# Reshaping a nanobody against GldH

The binder in this post covers a patch of the gliding motility-associated lipoprotein GldH where a helix, the loop that follows it and neighboring strands come together. The surface mixes charged side chains with nonpolar ones.

Target sequence: MKRMLNLLGILAGLVLGTGCDHTTVGYLDVRNAGYRPDTVYFKAVLNPEDPEEARRIQFEIPWQTTPIEGVQGTLPISYQIRSIVCKQGQEEAIRQFRMIRKGVIELPWDHTVPRGDYIFNLQISNEGRSLAKDSLITIIIN

The binder is a 114-residue nanobody, a single antibody domain whose framework supports three variable loops, CDR1 to CDR3.

Starting sequence: QVQLVETGGGLVQPGGSLRLSCTASGFTFSDYYMTWYRQAPGKQRELVAVINADGDSTNYTDSVRGRFTISRDNTKNMVYLQMNSLKPEDTAVYYCNVFEDDSWGQGTQVTVSS

Computed backbone of the complex, before any changes:
Amino acid sequence: MKRMLNLLGILAGLVLGTGCDHTTVGYLDVRNAGYRPDTVYFKAVLNPEDPEEARRIQFEIPWQTTPIEGVQGTLPISYQIRSIVCKQGQEEAIRQFRMIRKGVIELPWDHTVPRGDYIFNLQISNEGRSLAKDSLITIIIN
Amino acid sequence: QVQLVETGGGLVQPGGSLRLSCTASGFTFSDYYMTWYRQAPGKQRELVAVINADGDSTNYTDSVRGRFTISRDNTKNMVYLQMNSLKPEDTAVYYCNVFEDDSWGQGTQVTVSS
């Protein structure tokens, strides 16, 4: 399976301070927040006879999405999984899906999340702002 | 575009050491797992070592475990492979890569021979 790389830069230094002011005005813009791709496939069961899947087992490499795109704001920006919509497997999904830096959603190589479609609703926050964005990515366990 | 430039290869005697370097650009380096692969003549390219984005978790194929060390410097966008106790079977072209990406550099030749 080929892992896609996103080459979009994240703007740094967007905080505009007054220099002598004790308050800095920040912002958070999530209007264009999204993943590319926004539908991804993770395996429920790895096949040791498939060379690519065997490497994942041998090296214990987790499944990952790309980083989220289209989020701008005053750093630092945090990303949290607010909820996961699925028909079954909710308990396993909540326990095992993890949010890491820049909105990457990760699942261990040896996970036990059942086959199904998992739709992710996020909370995106920085100092003073917290915004919900729904249905940003679907992870299909198959 | 992802660009990967491998350096540090050469000719070395069995038991010797080499340090490979890879300079990466065209993506946010600190967000991704990095890997070293090698390809010996007439063989398929094989994954040798993996390092996570933060650099605090590594893994190796069995034939190099304990002899090779992968590391990274996220401030310089570089990944390294320290190769100790080299054996003739380590002779190959070595490539760095983002795990499962299909963009490849030209690699660096390592030849272990007396």

All structures and binding effects here are computed, and none is measured. A script chooses the replacements and applies them to the running best, initially the starting design. Numbering is sequential along each chain, with no antibody scheme. Target residues are marked as such; all others belong to the binder.

## N59→R

Problem: N59→R would impair recognition of the target. True?

Solution: True, predicted recognition is severely impaired. N59, in CDR2, rests against target F59 and hydrogen-bonds to its backbone. With arginine, the nanobody has no reliable placement. A long, charged side chain plausibly cannot reproduce the close fit of a short amide.

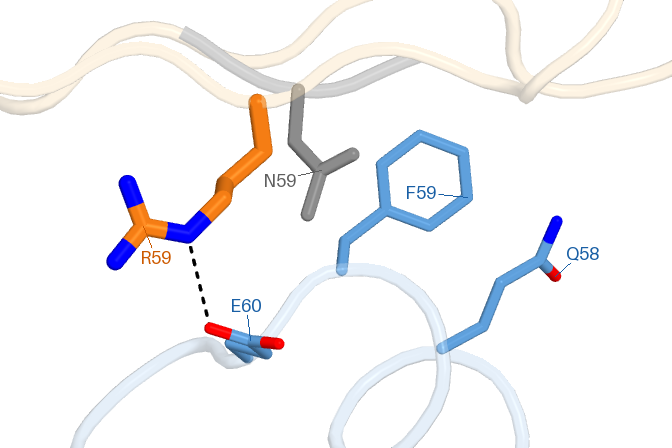
N59→R beside target Q58, F59 and E60, with the old side chain gray, the new one orange and target residues blue. Dashes in these pictures mark polar contacts in a single prediction; only those that persist from model to model count as bonds in the text.

## Y32→F

Problem: Does Y32→F reduce binding to the target?

Solution: No, predicted binding roughly holds. Y32, in CDR1, only grazes target R3 and P67. Phenylalanine makes no lasting contact, and the nanobody shifts position. The hydroxyl seems to contribute little at this stage, and the starting design stays.

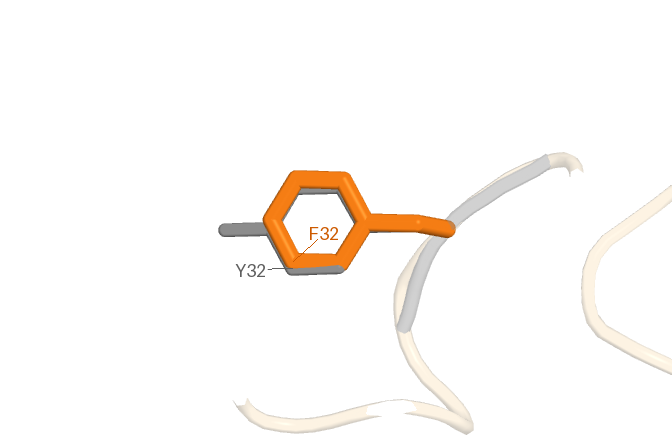
Y32→F, with the old binder laid onto the new pose and no target residue near enough to draw.

## N59→Y

Problem: Does N59→Y compromise binding relative to the running best?

Solution: Yes, it is predicted to compromise it badly. Asparagine's hydrogen bond to the backbone of target F59 is given up, and no trustworthy bound arrangement emerges. Tyrosine is neutral, so size or hydrogen-bond geometry explains both replacements here better than charge does.

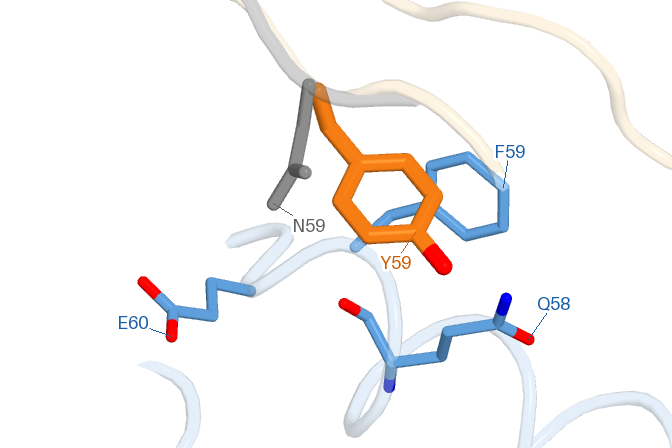
N59→Y laid onto the earlier pose, beside target Q58, F59 and E60.

## A53→P + D54→W

Problem: Which direction does binding move with A53→P + D54→W?

Solution: Sharply upward, by prediction, and this variant becomes the running best. In CDR2, D54 forms a salt bridge with target R101, whereas W54 lies against target Q64, I100, R101 and V104. A broad ring probably suits these nonpolar side chains and the arginine's hydrocarbon stem. Position 53 stays peripheral, brushing target R101 as alanine and target Q64 as proline, which may stiffen the loop.

The nanobody also shifts. D56 takes over the salt bridge to target R101, Y37 meets target R55 and F99 meets target R56, while D31 loses its salt bridge to target K102. The gain belongs to the two replacements jointly.

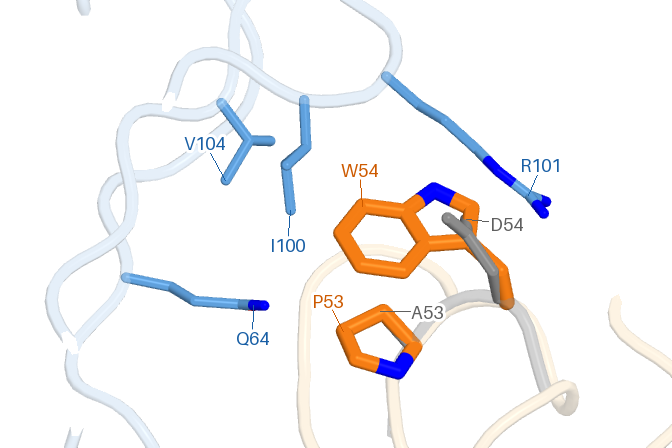
A53→P + D54→W near target Q64, I100, R101 and V104, with the old binder laid onto the new pose.

## N59→V + E100→K

Problem: Is N59→V + E100→K positive, negative or null for affinity?

Solution: Strongly negative, the prediction says. Valine cannot make N59's side-chain hydrogen bond to target F59. In CDR3, E100 pairs with target R56 while lying against the like-charged target E52, and lysine reverses its charge. Either change could hurt, and without a dependable model of the complex the cause stays open.

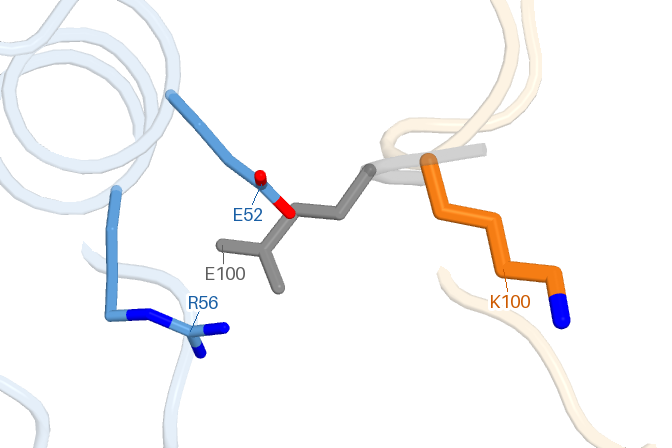
The E100→K replacement, with target E52 and R56.

## W54→Y

Problem: Where does the W54→Y variant stand relative to the running best?

Solution: Far behind it in predicted binding. Tyrosine touches target R101 and hydrogen-bonds to its backbone, but gives up tryptophan's contacts with target Q64, I100 and V104. The salt bridge from D56 to target R101 also goes. The larger ring's coverage appears to be worth more than the new hydrogen bond.

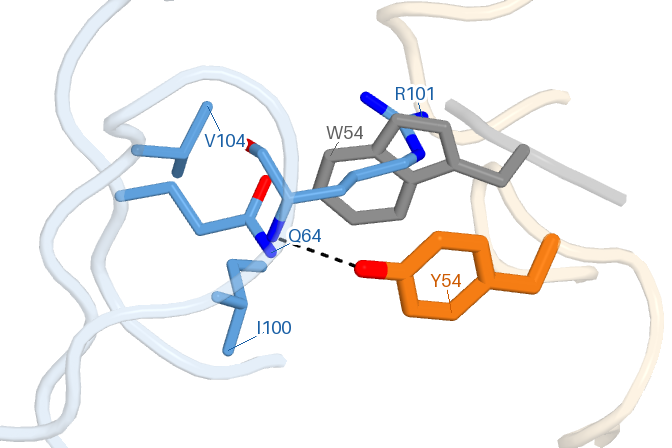
W54→Y among target Q64, I100, R101 and V104.

## Y33→W

Problem: Y33→W would impair recognition of the target. True?

Solution: Not true; recognition is predicted to improve, and W33 is carried forward. Both rings at this CDR1 position sit against target I61 and P62, but tryptophan adds a hydrogen bond to target Q64. The benefit likely comes from gaining a polar contact while keeping the nonpolar ones.

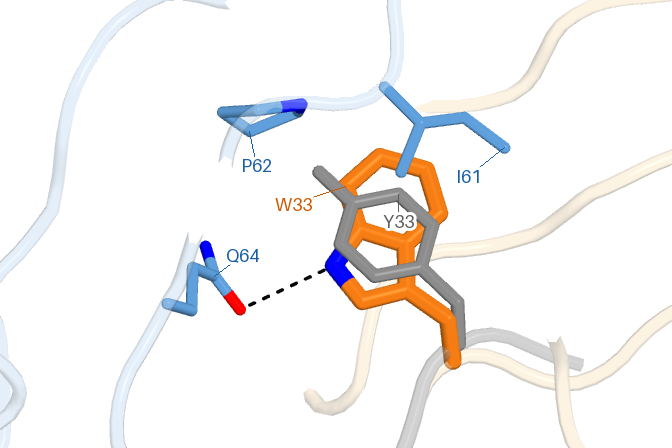
Y33→W beside target I61, P62 and Q64.

## W33→L + E100→I

Problem: Does W33→L + E100→I reduce binding to the target?

Solution: Yes, it greatly reduces predicted binding. Leucine lacks the flat ring that covers target I61 and P62, and its side chain cannot hydrogen-bond to target Q64. Isoleucine has no charge to offer target R56. These explanations rest on chemistry alone, since the variant cannot be placed with confidence.

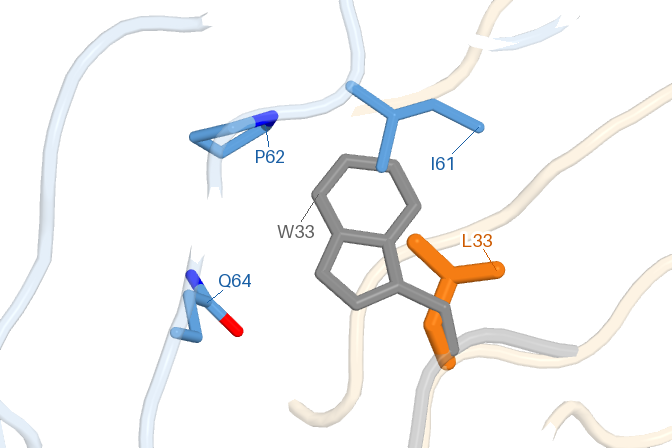
The W33→L replacement laid onto the earlier pose, with target I61, P62 and Q64.

## Y32→G + N59→V

Problem: Does Y32→G + N59→V compromise binding relative to the running best?

Solution: Yes, modelled binding suffers heavily, and no convincing complex forms. Y32 only skims target T66, though glycine could loosen CDR1. Valine again removes the amide that bonds to the backbone of target F59. Earlier variants make position 59 a suspect, but this pair does not isolate it.

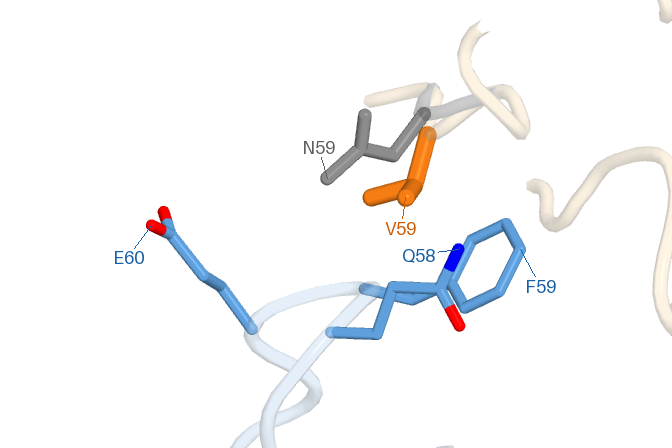
The N59→V replacement laid onto the earlier pose, with target Q58, F59 and E60.

## N59→Y + F99→G

Problem: Which direction does binding move with N59→Y + F99→G?

Solution: Steeply downward in the prediction, with the nanobody's position left uncertain. Glycine deletes the CDR3 ring that leans on target R56 and I61. Because N59→Y, facing target F59, is already very damaging alone, this variant says little about F99 itself.

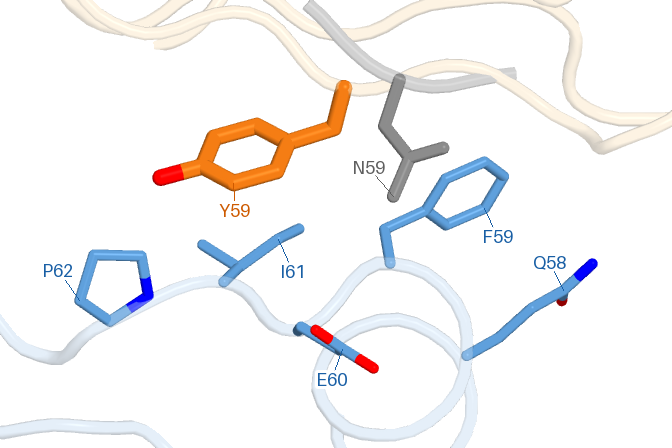
The N59→Y replacement, with target Q58, F59, E60, I61 and P62.

## D31→I + W54→Y

Problem: Is D31→I + W54→Y positive, negative or null for affinity?

Solution: It is expected to be strongly negative. I31 keeps aspartate's contact with target P67 and also reaches target K102. Y54 again bonds to the backbone of target R101 but leaves target I100. Elsewhere, D56 loses its salt bridge to target R101, and Y37 parts from target R55. Given its earlier result, W54→Y could account for the drop.

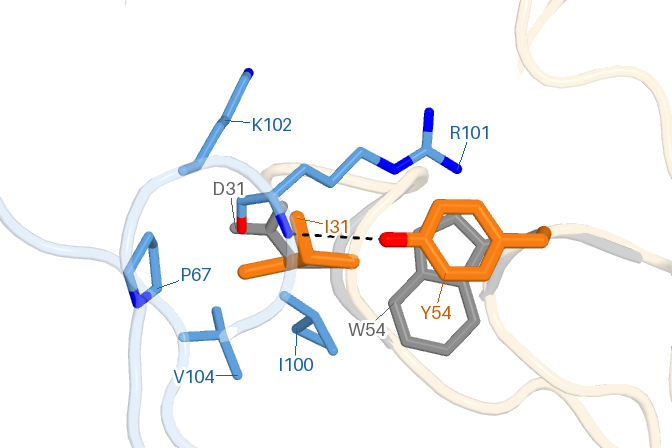
D31→I + W54→Y near target P67, I100, R101, K102 and V104, with the old binder laid onto the new pose.

## D31→Y

Problem: Where does the D31→Y variant stand relative to the running best?

Solution: Ahead in predicted binding, so it becomes the running best. Aspartate touches only target P67, while tyrosine lies along target T66 and P67 and hydrogen-bonds to target E69. A neutral ring tipped with a hydrogen-bond donor seems well matched to a loop that carries a glutamate.

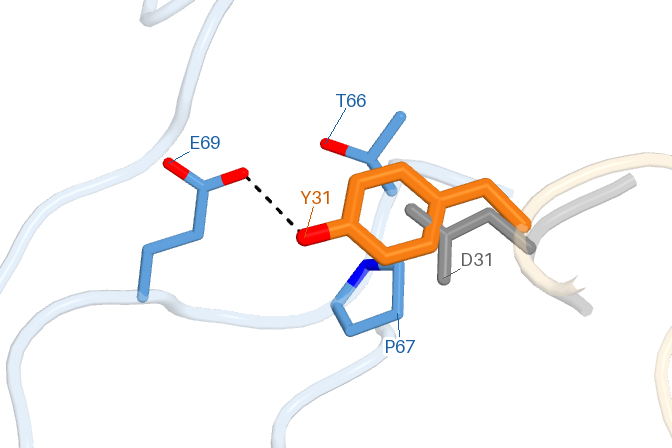
D31→Y beside target T66, P67 and E69.

## Y31→L + Y32→L

Problem: Y31→L + Y32→L would impair recognition of the target. True?

Solution: True, computed recognition falls a long way. L31 retains target P67 but loses target T66 and the hydrogen bond to target E69. Y32, which by now also rests on target T66, gives way to a leucine with no stable partner. Nonpolar bulk alone is apparently not enough here.

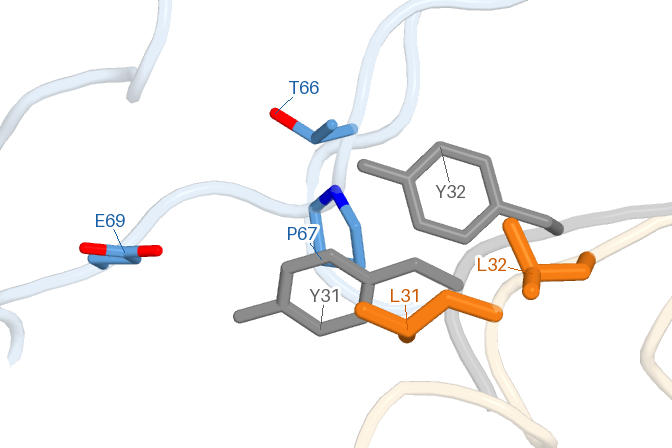
Y31→L + Y32→L beside target T66, P67 and E69.

## Y31→S

Problem: Does Y31→S reduce binding to the target?

Solution: Yes, it reduces predicted binding. Serine still touches target P67, but the hydrogen bond to target E69 disappears, and both it and Y32 lack contact with target T66. Serine has a hydroxyl too, so tyrosine's advantage probably lies in its reach and ring surface.

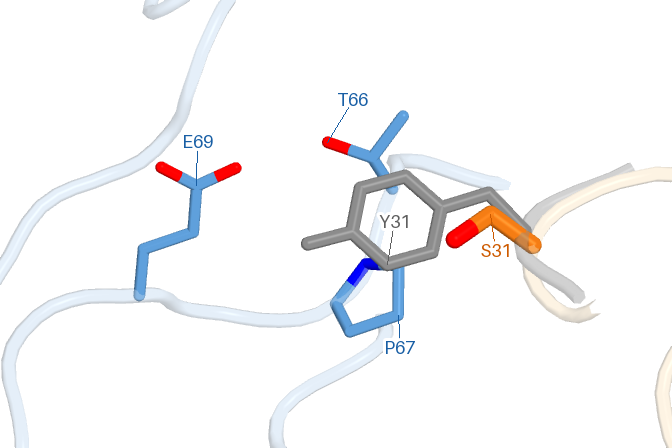
Y31→S beside target T66, P67 and E69.

## E100→K

Problem: Does E100→K compromise binding relative to the running best?

Solution: Yes, severely, according to the prediction. Lysine might seem a natural partner for target E52, yet it finds no steady contact, and the salt bridge to target R56 is lost. New hydrogen bonds from T35 and Y37 to target R55 do not compensate. Glutamate's attraction to the arginine seems to outweigh its acidic neighbor.

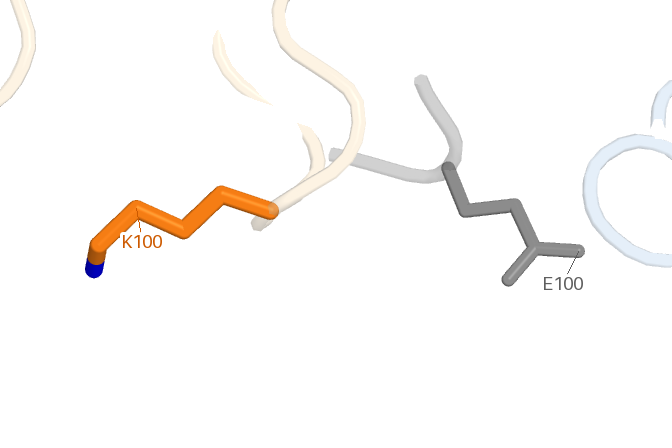
E100→K, with the old binder laid onto the new pose and no target residue near enough to draw.

## N52→R + E100→L

Problem: Which direction does binding move with N52→R + E100→L?

Solution: Far downward, as modelled. N52 has no regular partner, whereas R52 forms a salt bridge with target E106. L100 touches target E52 but cannot pair with target R56, and D56 loses its bridge to target R101. The lost charge pairs may outweigh the new one, though neither replacement is tested alone.

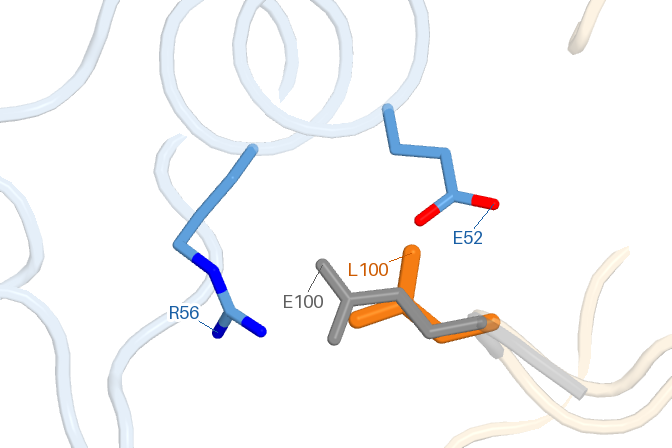
The E100→L replacement, with target E52 and R56.

## The final design: D31→Y + Y33→W + A53→P + D54→W

The best design overall carries these four replacements. It is predicted to bind far better than the start, and its interface is modelled with confidence.

Final sequence: QVQLVETGGGLVQPGGSLRLSCTASGFTFSYYWMTWYRQAPGKQRELVAVINPWGDSTNYTDSVRGRFTISRDNTKNMVYLQMNSLKPEDTAVYYCNVFEDDSWGQGTQVTVSS

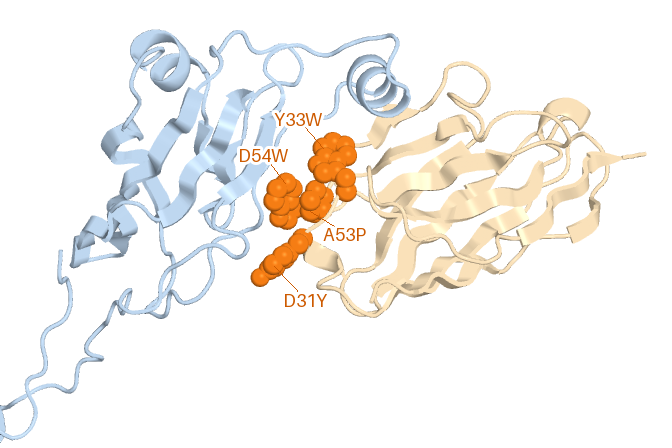
The final complex, with the target pale blue, the binder pale orange and side chains that differ from the start as orange spheres.

## What GldH wants from a binder

The predictions favor large aromatic side chains at three positions. Y31 covers target T66 and P67 and bonds to target E69. W33 covers target I61 and P62 and bonds to target Q64. W54, introduced together with P53, spans target I100, R101 and V104.

They also favor keeping the short amide of N59 at the backbone of target F59, and the negative charge of E100 at target R56. The salt bridge from D56 to target R101 accompanies the better designs, although D56 is never replaced. Y32, Y37, L47, V50, T61 and F99 complete the interface, with their individual worth unsettled.

The predictions argue against bulky replacements at position 59, a positive charge at 100, serine at 31 and the smaller tyrosine ring at 54. Aliphatic replacements at 31, 32, 33, 59 and 100 also fare poorly, though they appear only in pairs. On this surface, a new hydrogen bond or salt bridge has to be weighed against the contacts it displaces.